# Designing a minibinder for a Variovorax release factor family protein

The target is a peptide chain release factor family protein from Variovorax.

Target sequence: MAGYFEMEVIERSEGACDALKVLFRFIGNSVDKAEVVATTFDKALGDSTAETLLVPDAEQFDRLEAALRALDTLRQPAAYGAEADRPPLLRLTCYRDQRSSRHAVSEDDLAIEYFNARPHSDNFMFHSDSAVRLTHKATGTTTVSDGARSRHRNLTQARDMLNAKLAENPAPLHLNERSVRALRMRLPTLS

Starting binder sequence: MTKKEKLEKIAKEVLEFLVENGFEEEDLKIIPDPEEKALIFYGKKDGKEADIPLPFKNPSPENIEEVEYQMLRAKFRINAVERQ

Backbone model:
Amino acid sequence: MAGYFEMEVIERSEGACDALKVLFRFIGNSVDKAEVVATTFDKALGDSTAETLLVPDAEQFDRLEAALRALDTLRQPAAYGAEADRPPLLRLTCYRDQRSSRHAVSEDDLAIEYFNARPHSDNFMFHSDSAVRLTHKATGTTTVSDGARSRHRNLTQARDMLNAKLAENPAPLHLNERSVRALRMRLPTLS
Amino acid sequence: MTKKEKLEKIAKEVLEFLVENGFEEEDLKIIPDPEEKALIFYGKKDGKEADIPLPFKNPSPENIEEVEYQMLRAKFRINAVERQ
């Protein structure tokens, strides 16, 4: 059973965006295969502020989720000394794909927004509003998919993600500077 | 090295990566997007279109962590395009 890692910055800062890249690289170097199904890019910062990864391998997803949950700073006791608790930089939501057991949510319960994930210059091949943002009206639960160039495929993907999030009701993890330092130390050395 | 030269070197690495991953070199385009502060790499593989933004922020081949991040993003974006 595949799983999703939804990562986002809590505050839009250069430091939080750099932390997002560390988390992304940690996940990406820990799995055989992943897919970027959605990206939020902040034009003013020139960086991504959110990324959603699909990890098809259930065992790799489960191992990663457990490792990342151990770094959840909002559930750990305060540390003494120079490494005292720091404010969270990243929010991470982990949940499993539910496609084989799909839970039907009525379209009347959803707000659907189509948009251009790449609102670029005058090149018309990027003037497609194929990206989808779904919001479950009653809970505010939201998913985004921009991995396809078809509204239909992105809507199907975002609906599957939303159904999975609603079924699992996942509690987000929060990662701070200490968490990110621990992740960075686990990354392969580059030569 | 100038900022332009650094960006051109990274762009060459991305193009080589795309060709290694089966994109037809004749279909590849690099599209500057000043409003997104990015270069957009566009190509086709097996009839499926892909576009991969490379942000201008810290466009340096000596920033190895940034290069690795962008290459992983490109790889995983291609995987998303290939999934049906």

Every structure and binding outcome described here is a computational prediction, not a measurement.

## The binder's second helix and the strands beside it

How does E36K+I64T+A80F change binding? In the binder, loop residue E36 touches target K43 and H120, while on the second helix I64 meets target L190 and A80 grazes target E35, V36 and G147.

Result: It boosts predicted binding, and this variant becomes the current lead. K36 and T64 keep the same partners, while F80 rests against target E35, V37, G147, A148 and Q157. The ring plausibly fills space that alanine leaves empty, though no swap is tested alone.

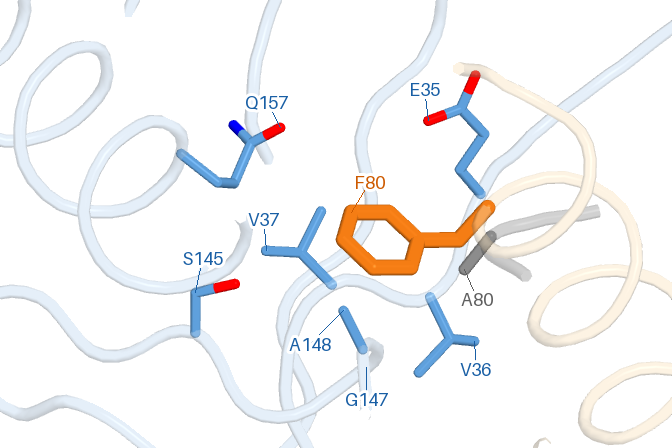
A80F, with the old side chain gray, the new one orange and target residues blue, including E35, V37, G147, A148 and Q157. The close-ups each come from a single predicted structure, whose polar contacts are dashed; only those that persist from model to model count as bonds in the text.

Is I31V+Y69W+N79A a help, a hindrance or neither? Binder I31 touches target N123. Binder Y69 lies against target K21, F24 and R25 and hydrogen-bonds to S48 and E51. Binder N79 contacts target K33, E35 and the A34 backbone.

Result: A large predicted hindrance, so the lead stays. The variant cannot be placed reliably on the target. Tryptophan may be too bulky for the site, and it lacks tyrosine's hydroxyl.

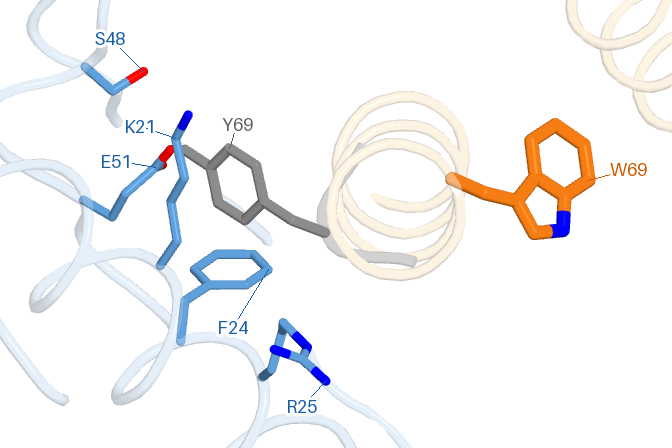
Y69W, laid onto the earlier design's pose, beside target K21, F24, R25, S48 and E51.

What does E65R+R77A do to affinity? Binder E65 forms salt bridges with target R25 and R184. Binder R77 pairs with target D146, hydrogen-bonds to T39 and touches G147.

Result: It lowers predicted affinity. R65 touches target L190 but faces two arginines, and A77 only brushes target V36. Lost charge pairing at both positions is the likely cost.

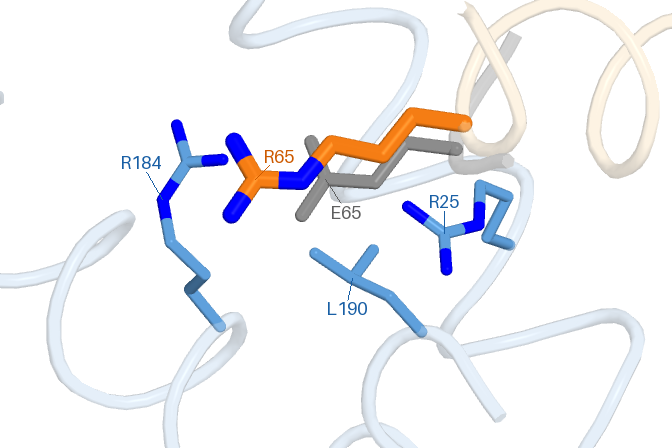
E65R near target R25, R184 and L190.

Can you tell what E68F+F76L does to affinity? Binder E68 pairs with target R25, hydrogen-bonds to N29 and touches L190. Binder F76 nestles among target F24, G28, A34, E35 and V36, with a backbone hydrogen bond to V36.

Result: Modelled affinity falls. F68 touches target R25 and L190 without the polar bonds, and L76 keeps only its packing against target F24, A34 and V36. Leucine probably fills this patch less completely than a ring.

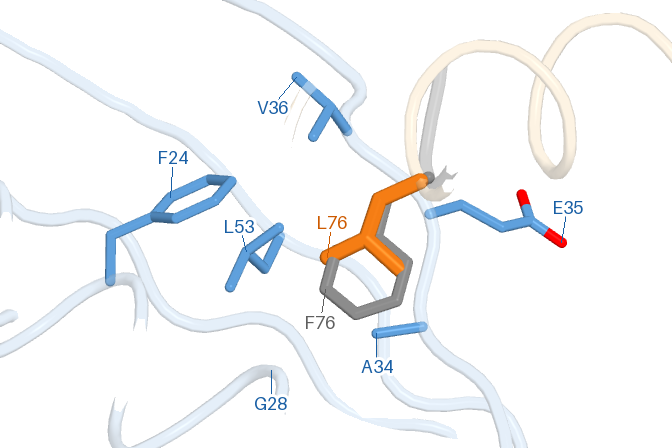
F76L among target F24, G28, A34, E35 and V36.

How does E65D+E66W+R73H change binding? All three binder residues make salt bridges: E65 with target R25 and R184, E66 with target K21, and R73 with target E51. R73 also touches target F24.

Result: It erodes predicted binding. D65 keeps both bridges, but W66 finds no stable partner. H73 touches target F24 and V36 and hydrogen-bonds to T39 and E51, which may not make up for the lost charge pair.

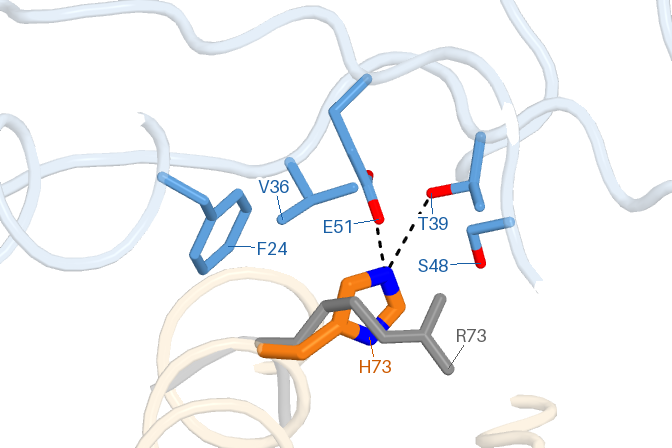
R73H beside target F24, V36, T39 and E51.

What is your verdict on I40H+E49Y+E66D? On the binder's strands, I40 touches target H120 and E49 pairs with target R149. On its helix, E66 pairs with target K21.

Result: A predicted hindrance. Neither H40 nor Y49 holds a steady contact, and D66 keeps its bridge while lying near the like charge of target D47. Weaker attachment along the strands is one possible cause.

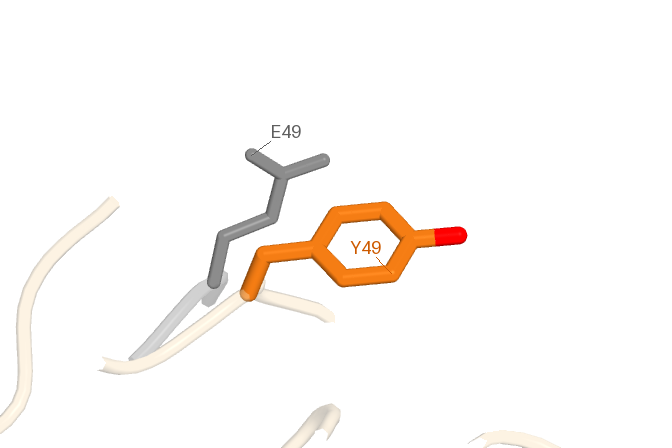
E49Y, with the old binder laid onto the new pose and no target residue close enough to draw.

## The end of the helix and the loop before it

What does R77S+V81D+R83H do to affinity? Binder R77 engages target T39, D146 and G147, and binder V81 grazes G147. Binder R83 pairs with target E35 and hydrogen-bonds to Q157, close to the like-charged R99.

Result: It lowers computed affinity. The pose shifts, and S77 and H83 hardly reach the target. D81 gains a salt bridge to target R153 and contacts with A148 and the R149 backbone, apparently too little to replace two arginines.

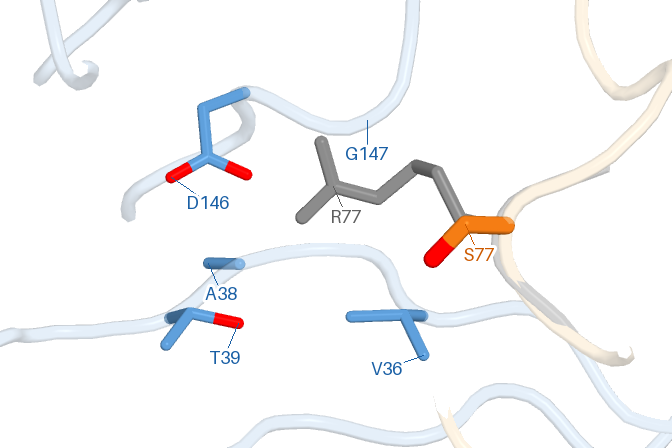
R77S near target V36, T39, D146 and G147.

Can you say what K57Q+F80A does to affinity? The binder's loop residue K57 makes salt bridges with target E14 and D47 and hydrogen-bonds to the L45 backbone. Binder F80 covers target E35, V37, G147, A148 and Q157.

Result: Predicted affinity drops. Q57 merely skims target L45 and G46, and A80 leaves the ring's patch almost bare. This fits a useful role for F80, although the missing lysine charge could also explain the loss.

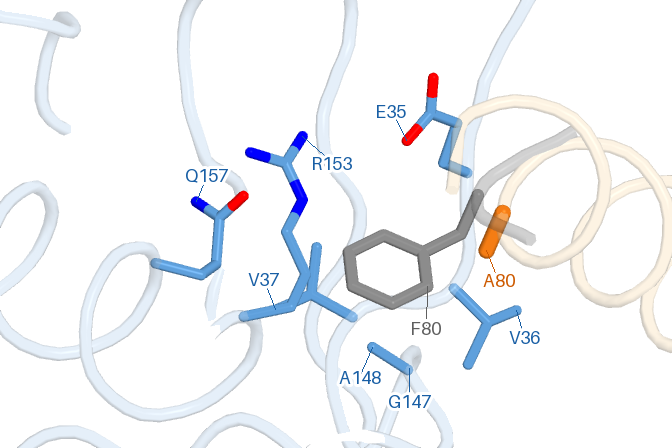
F80A beside target E35, V37, G147, A148 and Q157.

How does E68S+F76R+R83I change binding? Binder E68 bonds to target R25 and N29, F76 fills the patch around target F24 and V36, and R83 bonds to target E35 and Q157.

Result: It sharply erodes predicted binding, and no dependable pose emerges. Putting a charge into a largely nonpolar patch while removing two salt bridges is probably too disruptive.

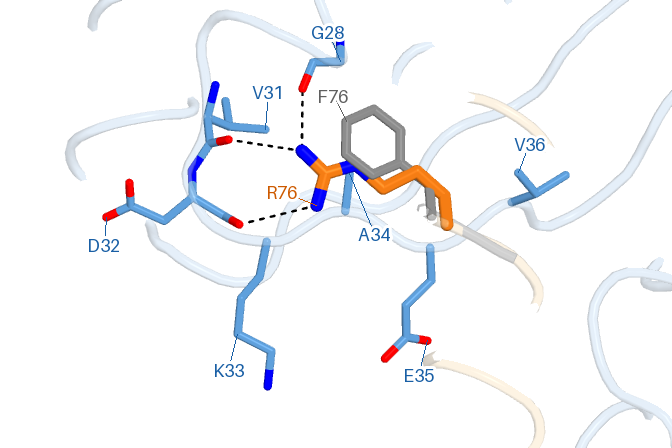
F76R near target G28, K33, A34, E35 and V36.

Does R77Q+R83A help, hinder or do neither? Binder R77 pairs with target D146 and binder R83 with target E35, and each also makes a hydrogen bond.

Result: It is predicted to hinder binding. Q77 just brushes target V36 and R118, and A83 has no lasting contact. With the other contacts intact, this suggests that at least one of these arginines matters.

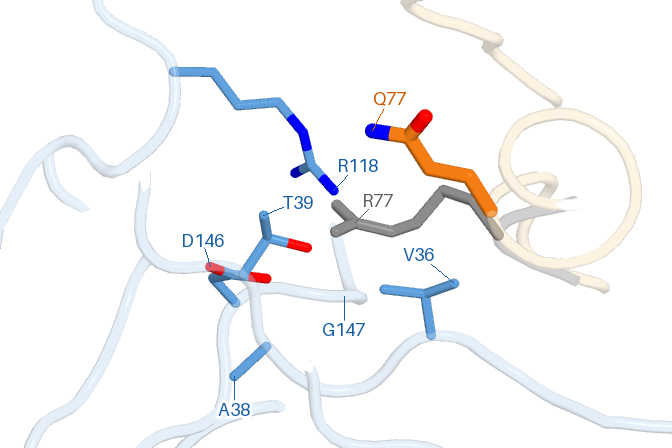
R77Q beside target V36, T39, R118 and D146.

What does L72Q+R83K do to affinity? Binder L72 leans on target R25, while binder R83 bonds to target E35 and Q157.

Result: It greatly lowers predicted affinity. Q72 touches target F24 and G28 instead, and K83 keeps the E35 bridge but loses Q157 and nears the positive target R153. A polar amide may suit this part of the helix poorly, though the contacts do not fully explain so large a drop.

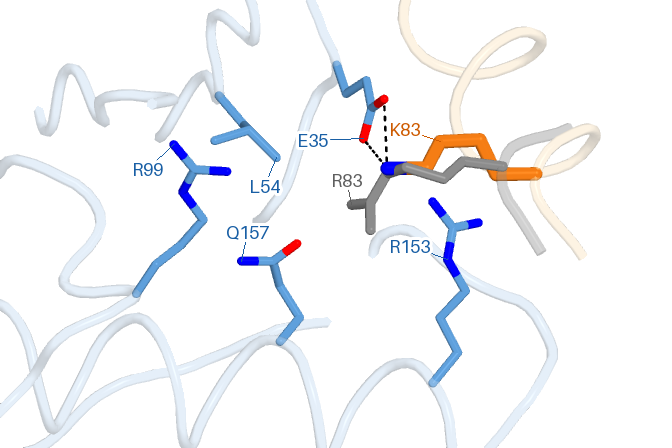
R83K among target E35, R99, R153 and Q157.

Can you tell what K57R+N79I does to affinity? Binder K57 bonds to target E14, D47 and L45. Binder N79 touches target K33 and E35 and hydrogen-bonds to the A34 backbone.

Result: Modelled affinity falls. R57 only grazes target G46, and I79 meets target E35 and A148 without the hydrogen bond. Positive charge alone seems insufficient to hold lysine's contacts.

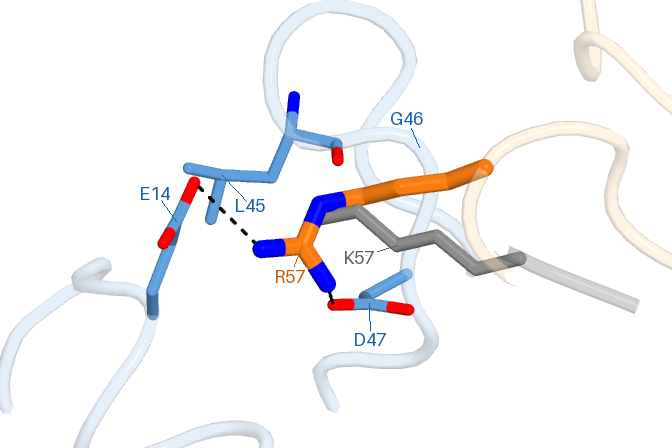
K57R near target E14, L45, G46 and D47.

## The binder's loops, strands and their neighbours

How does K36N+K57Y+Y69V change binding? Binder K36 touches target K43 and H120, and K57 bridges target E14 and D47. Binder Y69 rests on target K21, F24 and R25 while bonding to S48 and E51.

Result: It erodes predicted binding. N36 hydrogen-bonds to the target's P119 backbone, Y57 has no steady partner, and V69 keeps the packing but neither hydrogen bond. The missing polar links at 57 and 69 are likely contributors.

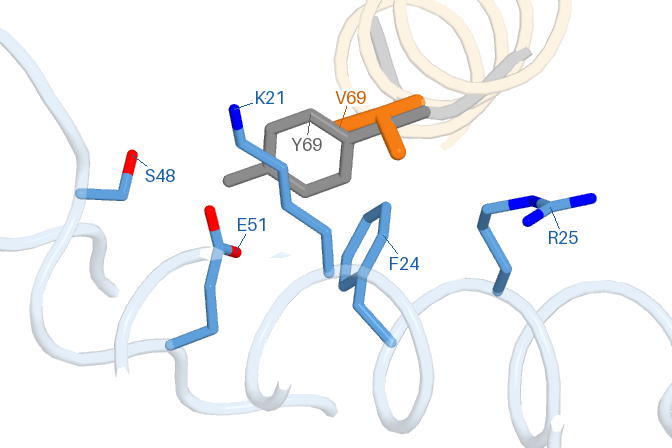
Y69V beside target K21, F24, R25, S48 and E51.

What is your verdict on K36E+F41L? Binder K36 lies against target K43 and H120, while binder F41, on the second strand, makes no stable target contact.

Result: A large predicted help, and this variant becomes the current lead. E36, the starting residue, again forms a salt bridge with target K43, plausibly replacing repulsion with attraction. L41 has no steady target contact but could act through the binder's fold, so the credit cannot be assigned.

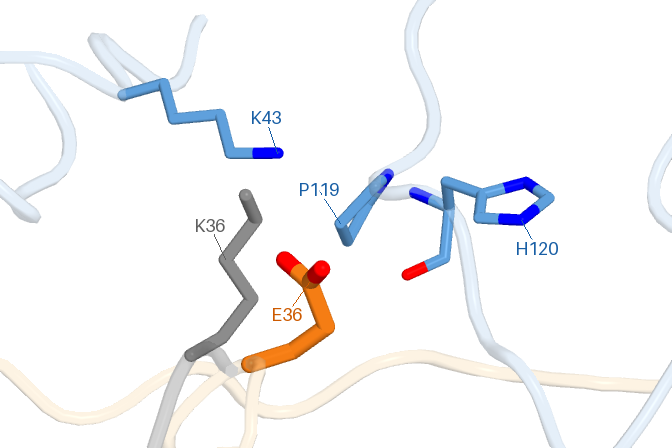
K36E, with the old binder laid onto the new pose, near target K43, P119 and H120.

What does I40S+K57Y do to affinity? In the current lead, I40 has no stable partner, while K57 pairs with target E14, touches D47 and bonds to the L45 backbone.

Result: It greatly lowers expected affinity. S40 touches target F126, and Y57 rests only on target G46. Losing lysine's polar links probably hurts, and serine may also destabilize the strand.

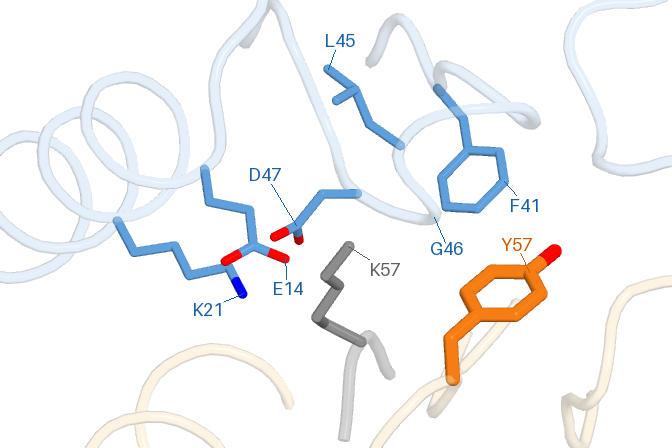
K57Y among target E14, L45, G46 and D47.

Can you say what G43Y+K45R does to affinity? Binder G43 and K45 both sit on the second strand, without steady target contacts.

Result: Predicted affinity rises, making this variant the current lead. Neither new side chain engages the target, so any effect is probably indirect, perhaps a firmer strand once glycine is gone. Binder Y42, E49 and D51 gain contacts with target M125, F126 and F124 respectively, although binder D51 and E66 lose salt bridges.

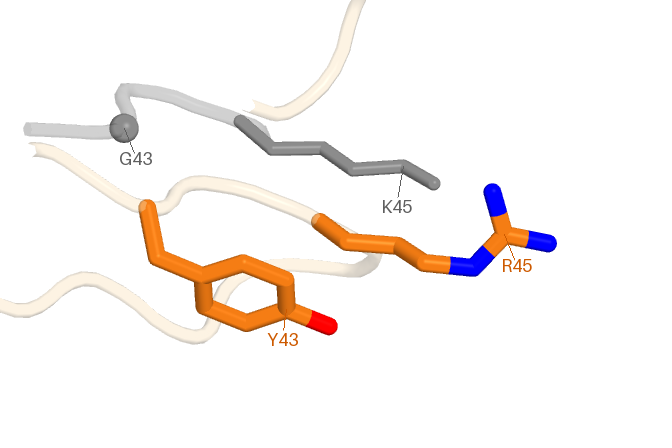
G43Y+K45R, with no target residue close enough to draw.

How does Y42R+D51Y change binding? Binder Y42 touches target M125. Binder D51 lies along target F124, M125 and F126, hydrogen-bonding to the backbone of the latter two.

Result: It leaves predicted binding about as is, and the lead stays. R42 loses contact, and Y51 touches target M125 and F126 without the hydrogen bonds. New packing of binder I40 and P53 against target F126 may compensate.

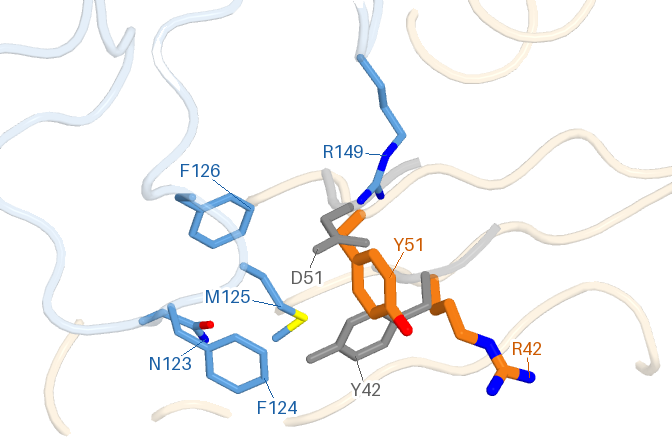
Y42R+D51Y beside target N123, F124, M125, F126 and R149.

Is P55A+E66K a help, a hindrance or neither? Binder P55, on the third strand, rests on target F41. Binder E66 touches target K21, near the like-charged D47.

Result: A predicted hindrance. A55 scarcely reaches target F41, and K66 still touches target K21. Reduced packing and two neighbouring lysines could each contribute.

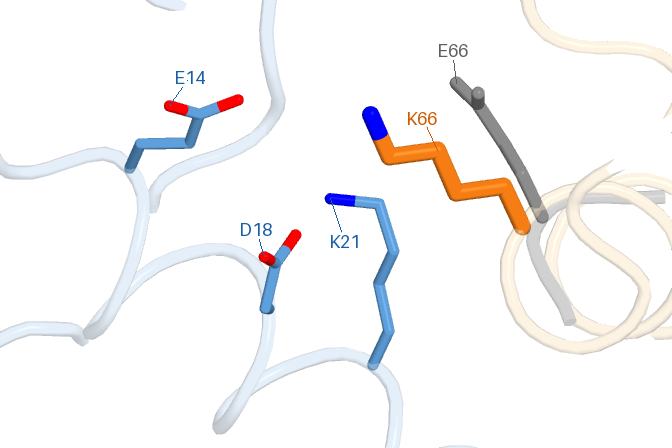
E66K near target E14, D18 and K21.

## The whole interface

The best design overall carries F41L+G43Y+K45R+I64T+A80F and is predicted to bind far better than the start, with a confidently modelled interface.

Final binder sequence: MTKKEKLEKIAKEVLEFLVENGFEEEDLKIIPDPEEKALILYYKRDGKEADIPLPFKNPSPENTEEVEYQMLRAKFRINFVERQ

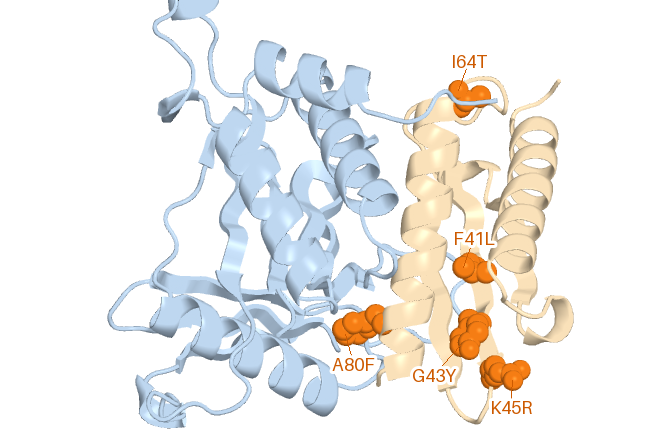
The final complex, with the target pale blue, the binder pale orange and side chains that differ from the start as orange spheres.

Because swaps always come in groups, the preference at any one position is an inference. The predictions favor a binder helix with a nonpolar face: Y69 and L72 against the target helix bearing F24 and R25, F76 by target F24 and V36, and F80 by target V37 and A148. Tyrosine at 69 also supplies hydrogen bonds to target S48 and E51, as N79 does to the target's A34 backbone.

Around that face, they favor matched charges: acidic E65 and E68 toward target R25, arginines at 73, 77 and 83 toward target E51, D146 and E35, and lysine at 57 near target D47. Glutamate appears preferable to lysine at 36. On the strands, P55 covers target F41, positions 42 and 51 tolerate at least one paired change, and L41, Y43 and R45 accompany gains without steady target contacts.

The predictions argue against shortening the arginines, replacing K57, resizing the rings at 69 and 76, putting polar side chains at 72 or 76, and placing positive charge beside target K21, R25 or R184.